# Mutating a nanobody against a DUF6156 family protein

An arginine on one of the target's strands lay at the heart of the modelled binding site, within reach of both CDR1 and CDR2 of the nanobody. The target was a DUF6156 family protein from Gammaproteobacteria, possibly a single domain of it.

Target sequence: MNQEPSLIRRHFVSYSGIKLPLKLVNELTEDGLHNRNTFYRGYFDDQDRLLICQKIVYGEVESEHRYRYDDSGALRHVLIIEDDEERELEF

Starting nanobody: EVQLVESGGGVVQPGGSLRLSCVASRINLRLFLTAWYRQTPGNQRDWLATIISPLVIYYADSVKGRFTVSRDNAKNTVYLQMNSLRPEDTALYYCRDISGDYWGQGTLVTVSS

A model of the two together, with the target as the first chain:
């Protein structure tokens, strides 16, 4: 069977640590978003792996990470998009 | 209301190729998480492909190997390259911006012998 991938959108106050993929923390409900100019929006696959991480500032995407994992779940590639520039990290 | 515009549809013989384009109808809507669908009259809309990044693209089994999705960042455009077209690929093709749940009006592809 082929089905459209399920991408789960969640929102967070911040991230913790210095590793990639970013570990998003302090999850927000929609009510919590009303009082915030800055927050993180994450898109997760059905294995709870972070695929896309966006920093939202005043309703705009200020920066974005896109993560690729290998079959074992190890992070192999990060595309970083910031100020219309792209850069890549390989692992 | 219509936020996306598909184009590139037309009539083609079996075995032929077409490239569809998807652009935002507004200049401030960036297409960064996009999917393609198709629909025939009286049927549900079928998912075809989703592009998450240049390296993470998902395809329905019915089109894998024949259809390819790509994105041109400079043009803010997502493409669906369709090769080895068959009569059963005849449908109205839609793109969707998943983050905002925006849809286009569709572009018609007819594959006829």
């Amino acid at each position: 069977m082929n089905q459209e991938p399920s991408l789960i959108r969640r929102h967070f106050v911040s991230y913790s640590g210095i590793k990639l993929p970013l570990k998003l923390v302090n999850e927000l409900t929609e009510d919590g978003l009303h009082n915030r100019n800055t927050f993180y929006r994450g898109y997760f696959d059905d294995q709870d792996r972070l695929l896309i991480c966006q920093k939202i500032v005043y309703g705009e995407v200020e920066s974005e990470h896109r993560y690729r994992y290998d079959d074992s779940g190890a992070l192999r590639h990060v595309l970083i998009i910031e100020d219309d520039e792209e850069r890549e990290l390989e692992f | 209301e219509v936020q996306l515009v598909e184009s590139g549809g037309g009539v083609v013989q079996p075995g032929g190729s077409l490239r569809l384009s998807c652009v935002a109808s507004r200049i401030n809507l960036r297409l960064f998480l996009t999917a393609w669908y198709r629909q025939t009259p009286g049927n549900q809309r079928d998912w075809l492909a989703t592009i998450i990044s240049p390296l993470v693209i998902y395809y329905a089994d019915s089109v894998k190997g024949r259809f390819t999705v790509s994105r041109d960042n400079a043009k803010n455009t997502v493409y669906l390259q369709m090769n080895s077209l068959r009569p059963e690929d005849t449908a109205l093709y839609y793109c969707r911006d998943i983050s905002g749940d925006y849809w286009g009006q569709g572009t018609l592809v007819t594959v006829s012998s």

Residues are numbered sequentially along each chain, not by an antibody scheme. Structures and outcomes alike were computed rather than measured, with each mutation's effect inferred from the predicted interface.

That arginine was target R66, which formed backbone hydrogen bonds with binder F32 and I52. Nearby, binder L55 and V56 leaned on target R68, while framework residues met the target's N-terminal loop. Each round mutated the binder and compared the result with the parent, the best design up to that point.

## Round 1: I52K/Y58K

Two CDR2 residues became lysine. Binder I52 had rested against target L7 and I52, besides its backbone bond to R66, and binder Y58 had lain on target P5.

Predicted affinity fell sharply, and the parent was kept. The variant had no reliable pose. Charges probably suited these nonpolar contacts poorly, though the two mutations could not be judged separately.

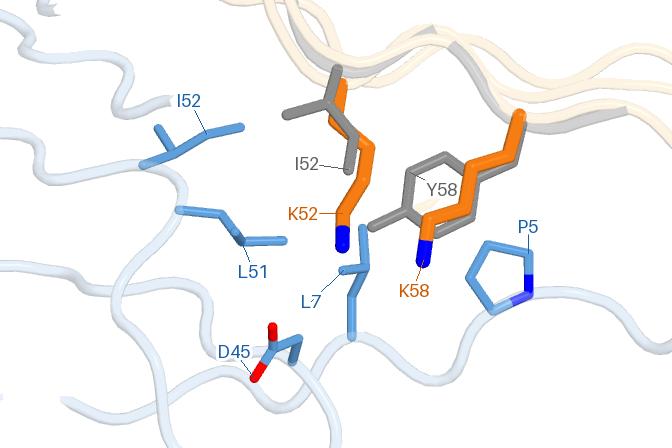
I52K/Y58K laid onto the parent's pose near target P5, L7 and I52, with old side chains gray, new ones orange and target residues blue. Here and below, any dashes link polar atoms that lie close in one sampled model; the text counts only contacts that most of the models share.

## Round 2: Y58L

Leucine replaced binder Y58, removing the aromatic ring that touched target P5.

Predicted binding was reduced, so tyrosine stayed. Again the complex could not be placed with confidence. Aromatic rings stack well on proline, and a branched aliphatic side chain may have been a poor substitute.

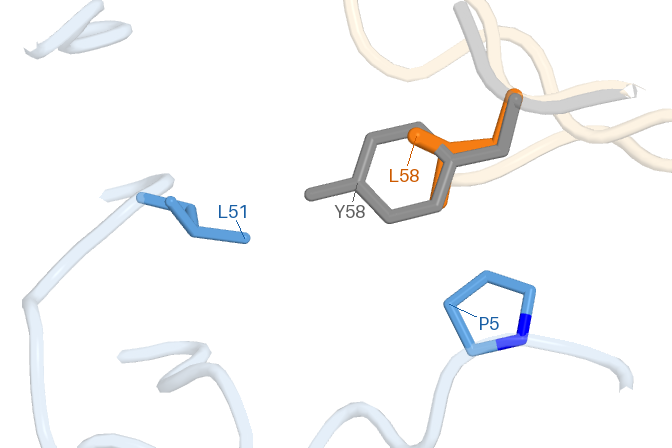
Y58L laid onto the parent's pose, beside target P5 and L51.

## Round 3: Y58I

The same tyrosine over target P5 was changed to isoleucine, which branches closer to the backbone.

Predicted affinity fell, and the mutation was dropped. No dependable pose emerged. Together with the leucine result, this suggested that hydrophobicity alone was not enough at binder position 58.

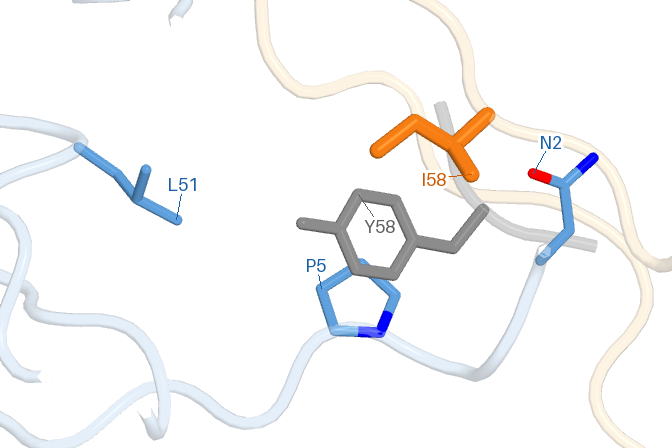
Y58I with target N2, P5 and L51.

## Round 4: L55F/S99L

Binder L55 in CDR2 had touched target R68 and H77. Binder S99 in CDR3 had made a backbone hydrogen bond with target R9.

The pair improved predicted binding and became the parent. F55 kept both contacts and also reached target E88, while L99 settled against target Y43. In CDR1, binder N28 and R30 gained hydrogen bonds to target D84, and R30 a backbone bond to target R66. A flat ring can stack against arginine and histidine, and leucine offers a tyrosine more nonpolar surface than serine does, so either mutation could have helped.

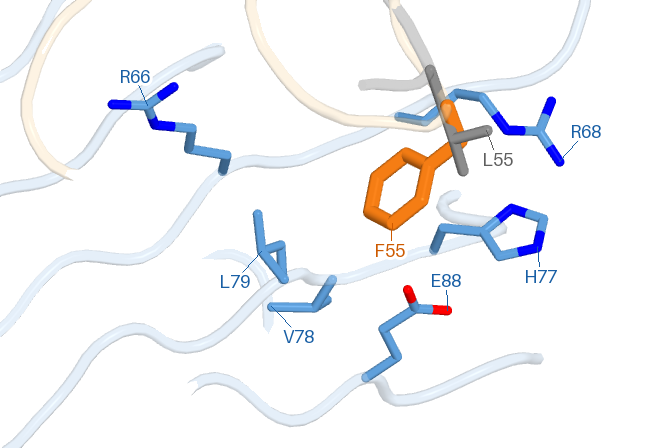
L55F among target R68, H77, L79 and E88.

## Round 5: T50R/Y58W

Both mutations lay in CDR2. Binder T50 had only grazed target P5, and Y58 in this parent touched target M1 and P5.

Predicted binding was essentially unchanged, and the parent stood. R50 formed a salt bridge with target E4 and a hydrogen bond to the P5 backbone. W58 stayed on P5, but contacts with target M1 were lost. Gains and losses may have cancelled, and position 58 seemed able to accept another aromatic ring, at least alongside R50.

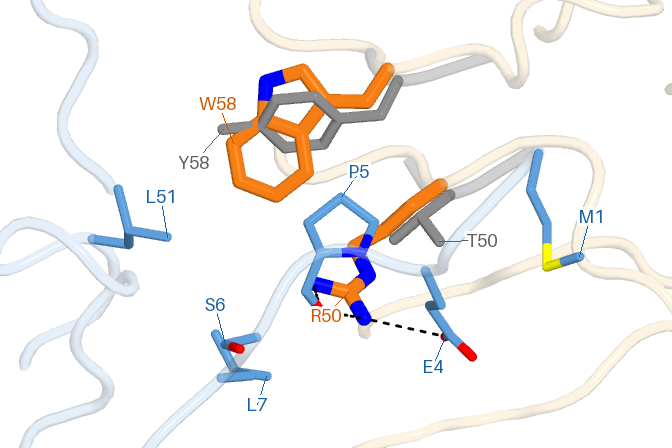
T50R/Y58W next to target M1, E4, P5 and L7.

## Round 6: L31V/S53N

Binder L31 in CDR1 had brushed target Q54, V61, E64, R66 and I81. Binder S53 in CDR2 had sat against R66.

Predicted affinity fell, and neither mutation was kept. The shorter V31 skimmed only E64 and R66, while N53 stayed on R66. Binder R30 gained a salt bridge to target D84, but binder R71 lost one to target E86, and binder N28 lost its bond to D84. These mixed changes did not point to either mutation as the cause.

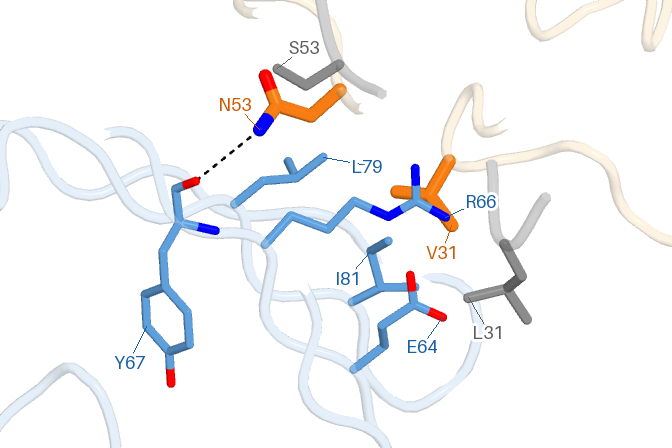
L31V/S53N near target E64, R66 and I81, with the parent laid onto the variant's pose.

## Round 7: R30S/L99D

Binder R30 had stretched across target I81 and E86, hydrogen bonding to the D84 backbone and making a backbone bond with R66. Binder L99 had rested on target Y43.

A large fall in predicted affinity left the parent in place. S30 retained only the bond to R66, and binder F32 lost its own. D99 still touched Y43, hydrogen bonded to it and formed a salt bridge with target R9. Losing a long, positive side chain beside acidic residues was a plausible cause, though the aspartate may also have carried a cost.

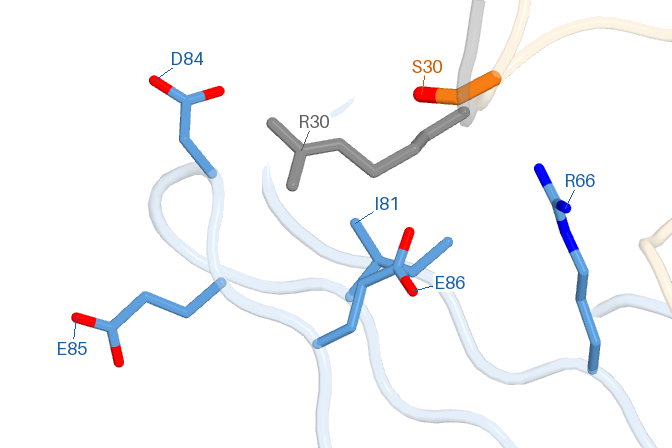
R30S with target R66, I81, D84 and E86.

## Round 8: I98Y

Binder I98 in CDR3, in only slight contact with target E4 and L7, was enlarged to tyrosine.

Predicted binding was reduced, and isoleucine remained. Y98 pressed against E4, but the bonds from binder F32 to target R66 and from binder N28 to target D84 disappeared. The bulky ring may have nudged CDR1 out of position.

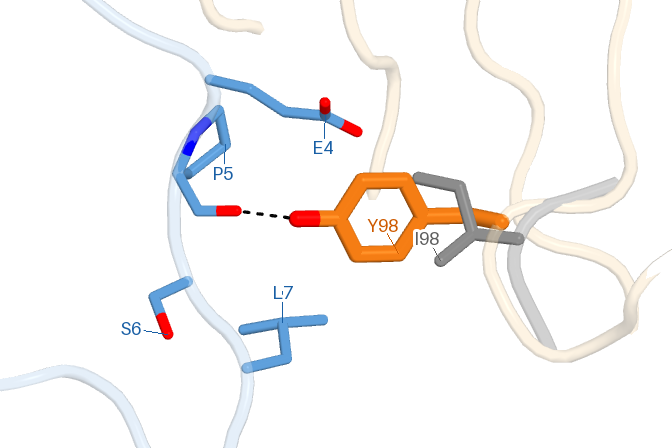
I98Y beside target E4, P5 and L7.

## Round 9: R30S/I52V

Two side chains were shortened. Binder R30 had contacted target R66, I81, D84 and E86, and binder I52 had touched target I52 and bonded through the backbone to R66.

Predicted affinity fell steeply, so the parent was retained. The variant found no convincing pose. Both R30S variants had now fared badly, which hinted that the arginine mattered, but neither tested it alone.

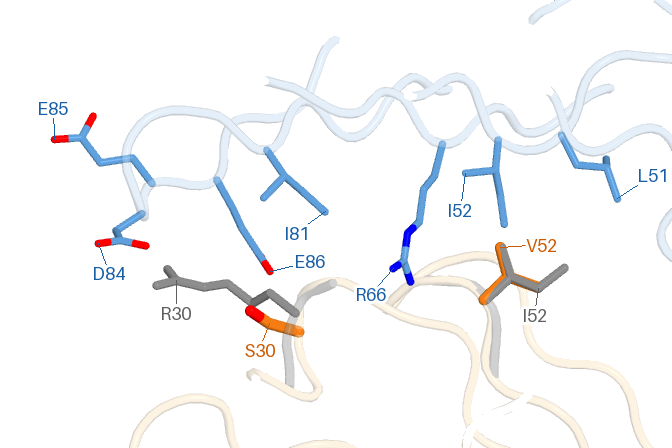
R30S/I52V laid onto the parent's pose, near target I52, R66, I81, D84 and E86.

## Round 10: L31I/Y59L

Binder L31 had made light contacts around target E64, R66 and I81. Binder Y59 in CDR2 had shared a backbone-to-backbone hydrogen bond with target M1.

The pair left predicted binding about the same and was not adopted. I31 made a backbone bond with R66, L59 had no lasting contact, and binder N28 lost its bond to target D84. Either the changes offset each other or these bonds contributed little.

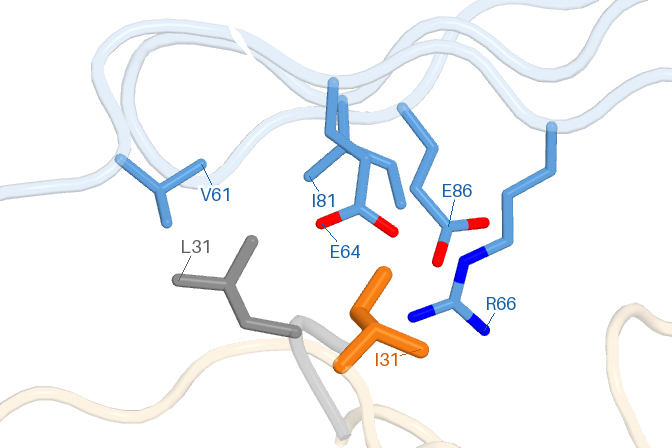
L31I with target V61, E64, R66 and I81.

## Round 11: V56L

Binder V56 in CDR2, which leaned on target R68, was lengthened to leucine.

Predicted binding was greatly improved, and this variant became the parent. L56 touched the same arginine and found no new partner, so the contacts did not explain the size of the gain. Leucine may have fitted the arginine's aliphatic stem better, or favored a more suitable loop shape.

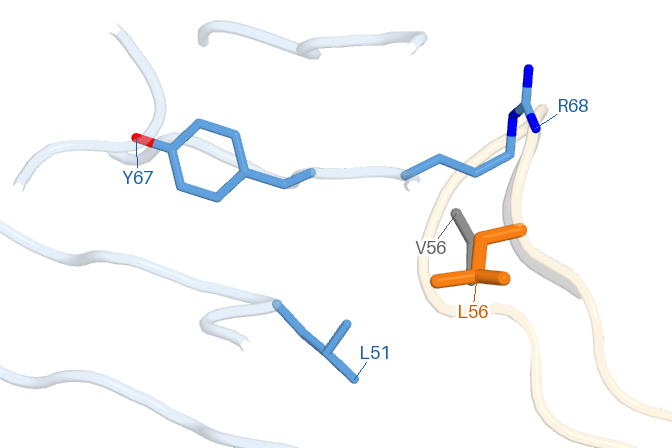
V56L beside target L51, Y67 and R68.

## Round 12: S53R/F55L

Binder S53 had lightly touched target R66 and L79. Binder F55 now spread over target R68, H77, V78, L79 and E88, with a backbone bond to R68.

Predicted affinity fell a long way, and the parent stayed. R53 lay against target Y67 and R68 and bonded to the Y67 backbone, but L55 scarcely reached R68. Several contacts with target M1 also went. The missing ring and a positive charge placed near target arginines were both plausible causes.

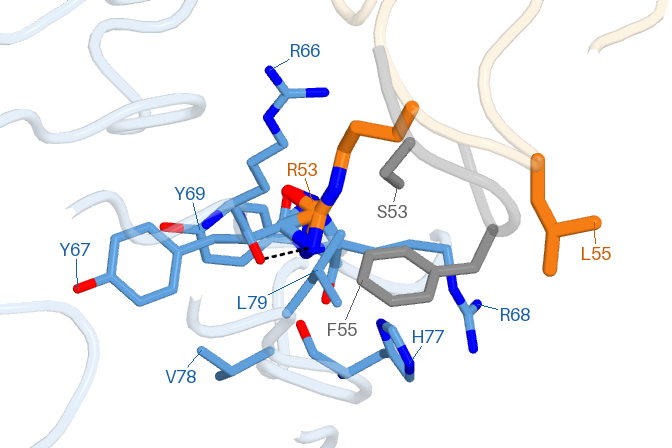
S53R/F55L among target R66, Y67, R68, H77 and L79.

## Round 13: I57E

Glutamate replaced binder I57, a CDR2 residue with no steady target contact.

Predicted binding was reduced, and the mutation was discarded. E57 found no partner either, yet binder W47, Y59 and D61 lost contacts with target M1. The effect was presumably indirect, perhaps through the shape of the strand carrying position 57.

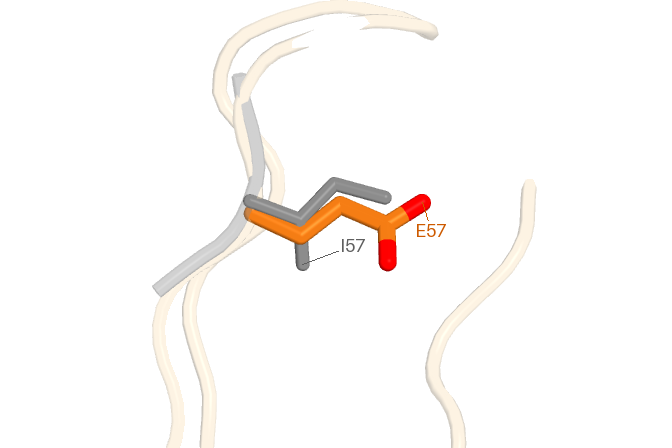
I57E, with no target residue close enough to be drawn.

## Round 14: Y58D

Binder Y58, lying against target M1 and P5, became aspartate.

Predicted affinity fell, so tyrosine was kept. D58 formed a salt bridge with target R68 and the pose shifted, separating binder L33 and I52 from target I52. The new charge pair apparently could not make up for the lost ring and nonpolar packing.

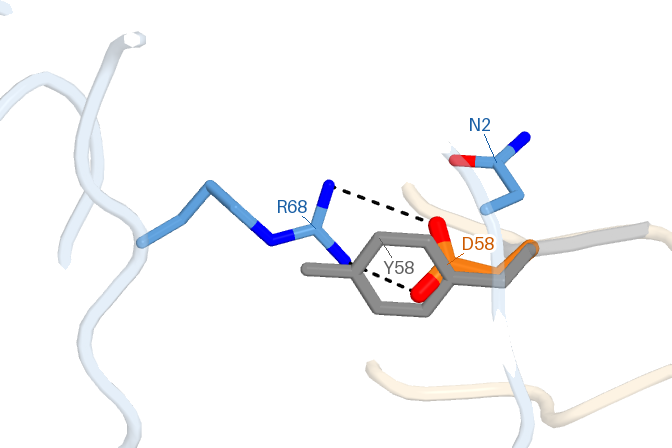
Y58D near target N2 and R68, with the parent laid onto the variant's pose.

## Round 15: F32N/F55R

Two binder phenylalanines were replaced. F32 had packed against target R66 and I81, and F55 had covered the patch around target R68, H77 and L79.

Predicted binding was strongly reduced, and both mutations were set aside. N32 kept the backbone bond to R66 but lost the packing. R55 still touched H77 and formed salt bridges with target E88 and E90, but sat close to the like charge of R68. Lost aromatic surface and repulsion could each have contributed.

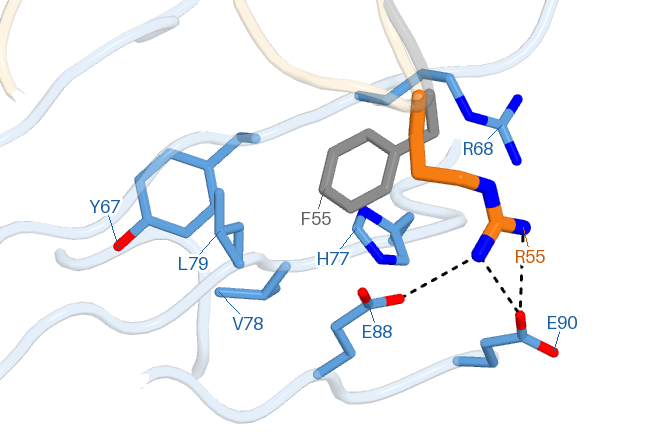
F55R with target R68, H77, E88 and E90.

## Round 16: L29I/F55L

Binder L29 in CDR1 had no regular contact with the target, whereas binder F55 spanned target R68, H77, V78, L79 and E88.

Predicted affinity fell heavily, and the parent was retained. I29 made no steady contact either, and L55 held only H77. Loss of the ring was the likelier cause, since every variant that removed F55 suffered, although each carried a second mutation.

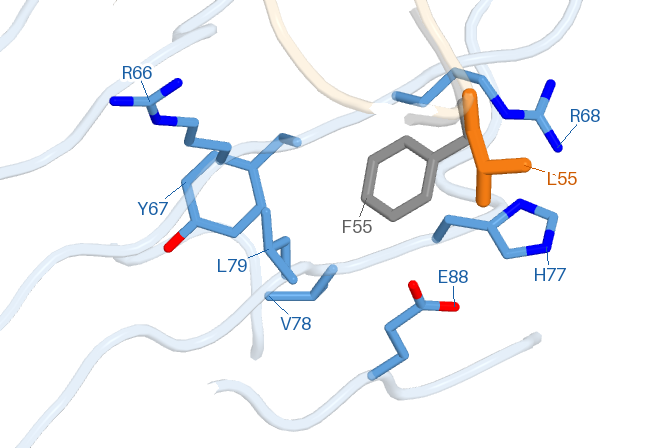
L29I/F55L seen at position 55, with target R68, H77, L79 and E88.

## Round 17: L33V/I98V

Two binder residues were trimmed to valine. L33 in CDR1 had touched target I52, and I98 in CDR3 had grazed target E4 and L7.

Predicted affinity rose, and both mutations were carried forward. V33 packed against target L7, while V98 still made only slight contact. Binder L31 gained packing on target I81, and binder T50 on target P5. Smaller side chains may have let the surfaces settle together, but the credit could not be divided.

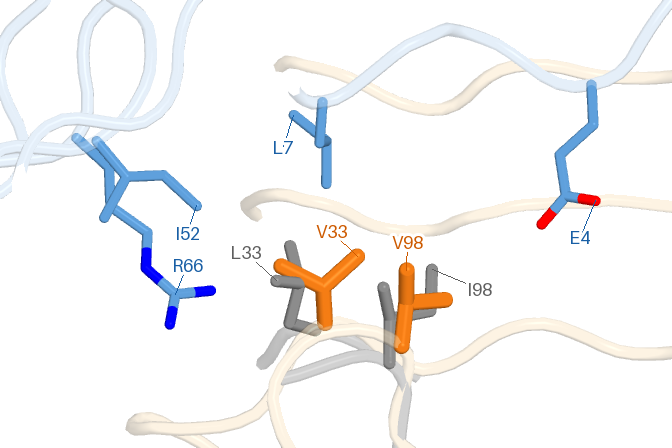
L33V/I98V near target E4, L7, I52 and R66.

## What this target wants from a binder

The best design carried L33V/L55F/V56L/I98V/S99L. Its modelled interface was confident, and its predicted binding was greatly improved over the start.

Final nanobody: EVQLVESGGGVVQPGGSLRLSCVASRINLRLFVTAWYRQTPGNQRDWLATIISPFLIYYADSVKGRFTVSRDNAKNTVYLQMNSLRPEDTALYYCRDVLGDYWGQGTLVTVSS

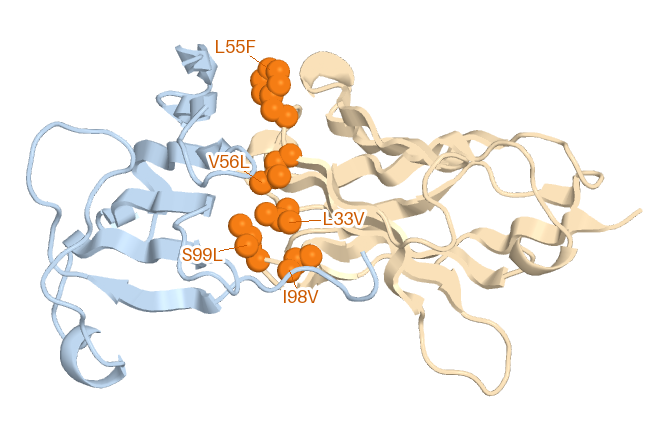
The whole final complex, with the target pale blue, the binder pale orange and side chains that differ from the start as orange spheres.

On the target's strands, the predictions favored backbone hydrogen bonds between target R66 and binder R30, L31, F32 and I52. They also favored a long, positive side chain at binder position 30, beside target D84 and E86, and an aromatic ring at 55, over target R68, H77 and E88. Leucine at 56 gave the only gain traceable to a single mutation, although it was not among the final model's main contacts.

At the target's N-terminal loop, the predictions favored an aromatic residue at binder position 58, joining binder W47 against target M1 and P5. Binder Y37 and R96, never mutated, supplied a hydrogen bond and a salt bridge to target E4. The preferred design also had compact nonpolar residues at 33 and 98, near target L7, and leucine at 99 against target Y43 and I52, although these arrived in paired mutations.

The predictions disfavored aliphatic or charged residues at 58, a bulky ring at 98 and glutamate at 57. Variants that shortened R30, replaced binder I52 or F55, or enlarged S53 also fared poorly, always with a second mutation present. Above all, the predictions favored preserving aromatic and nonpolar packing over trading it for salt bridges.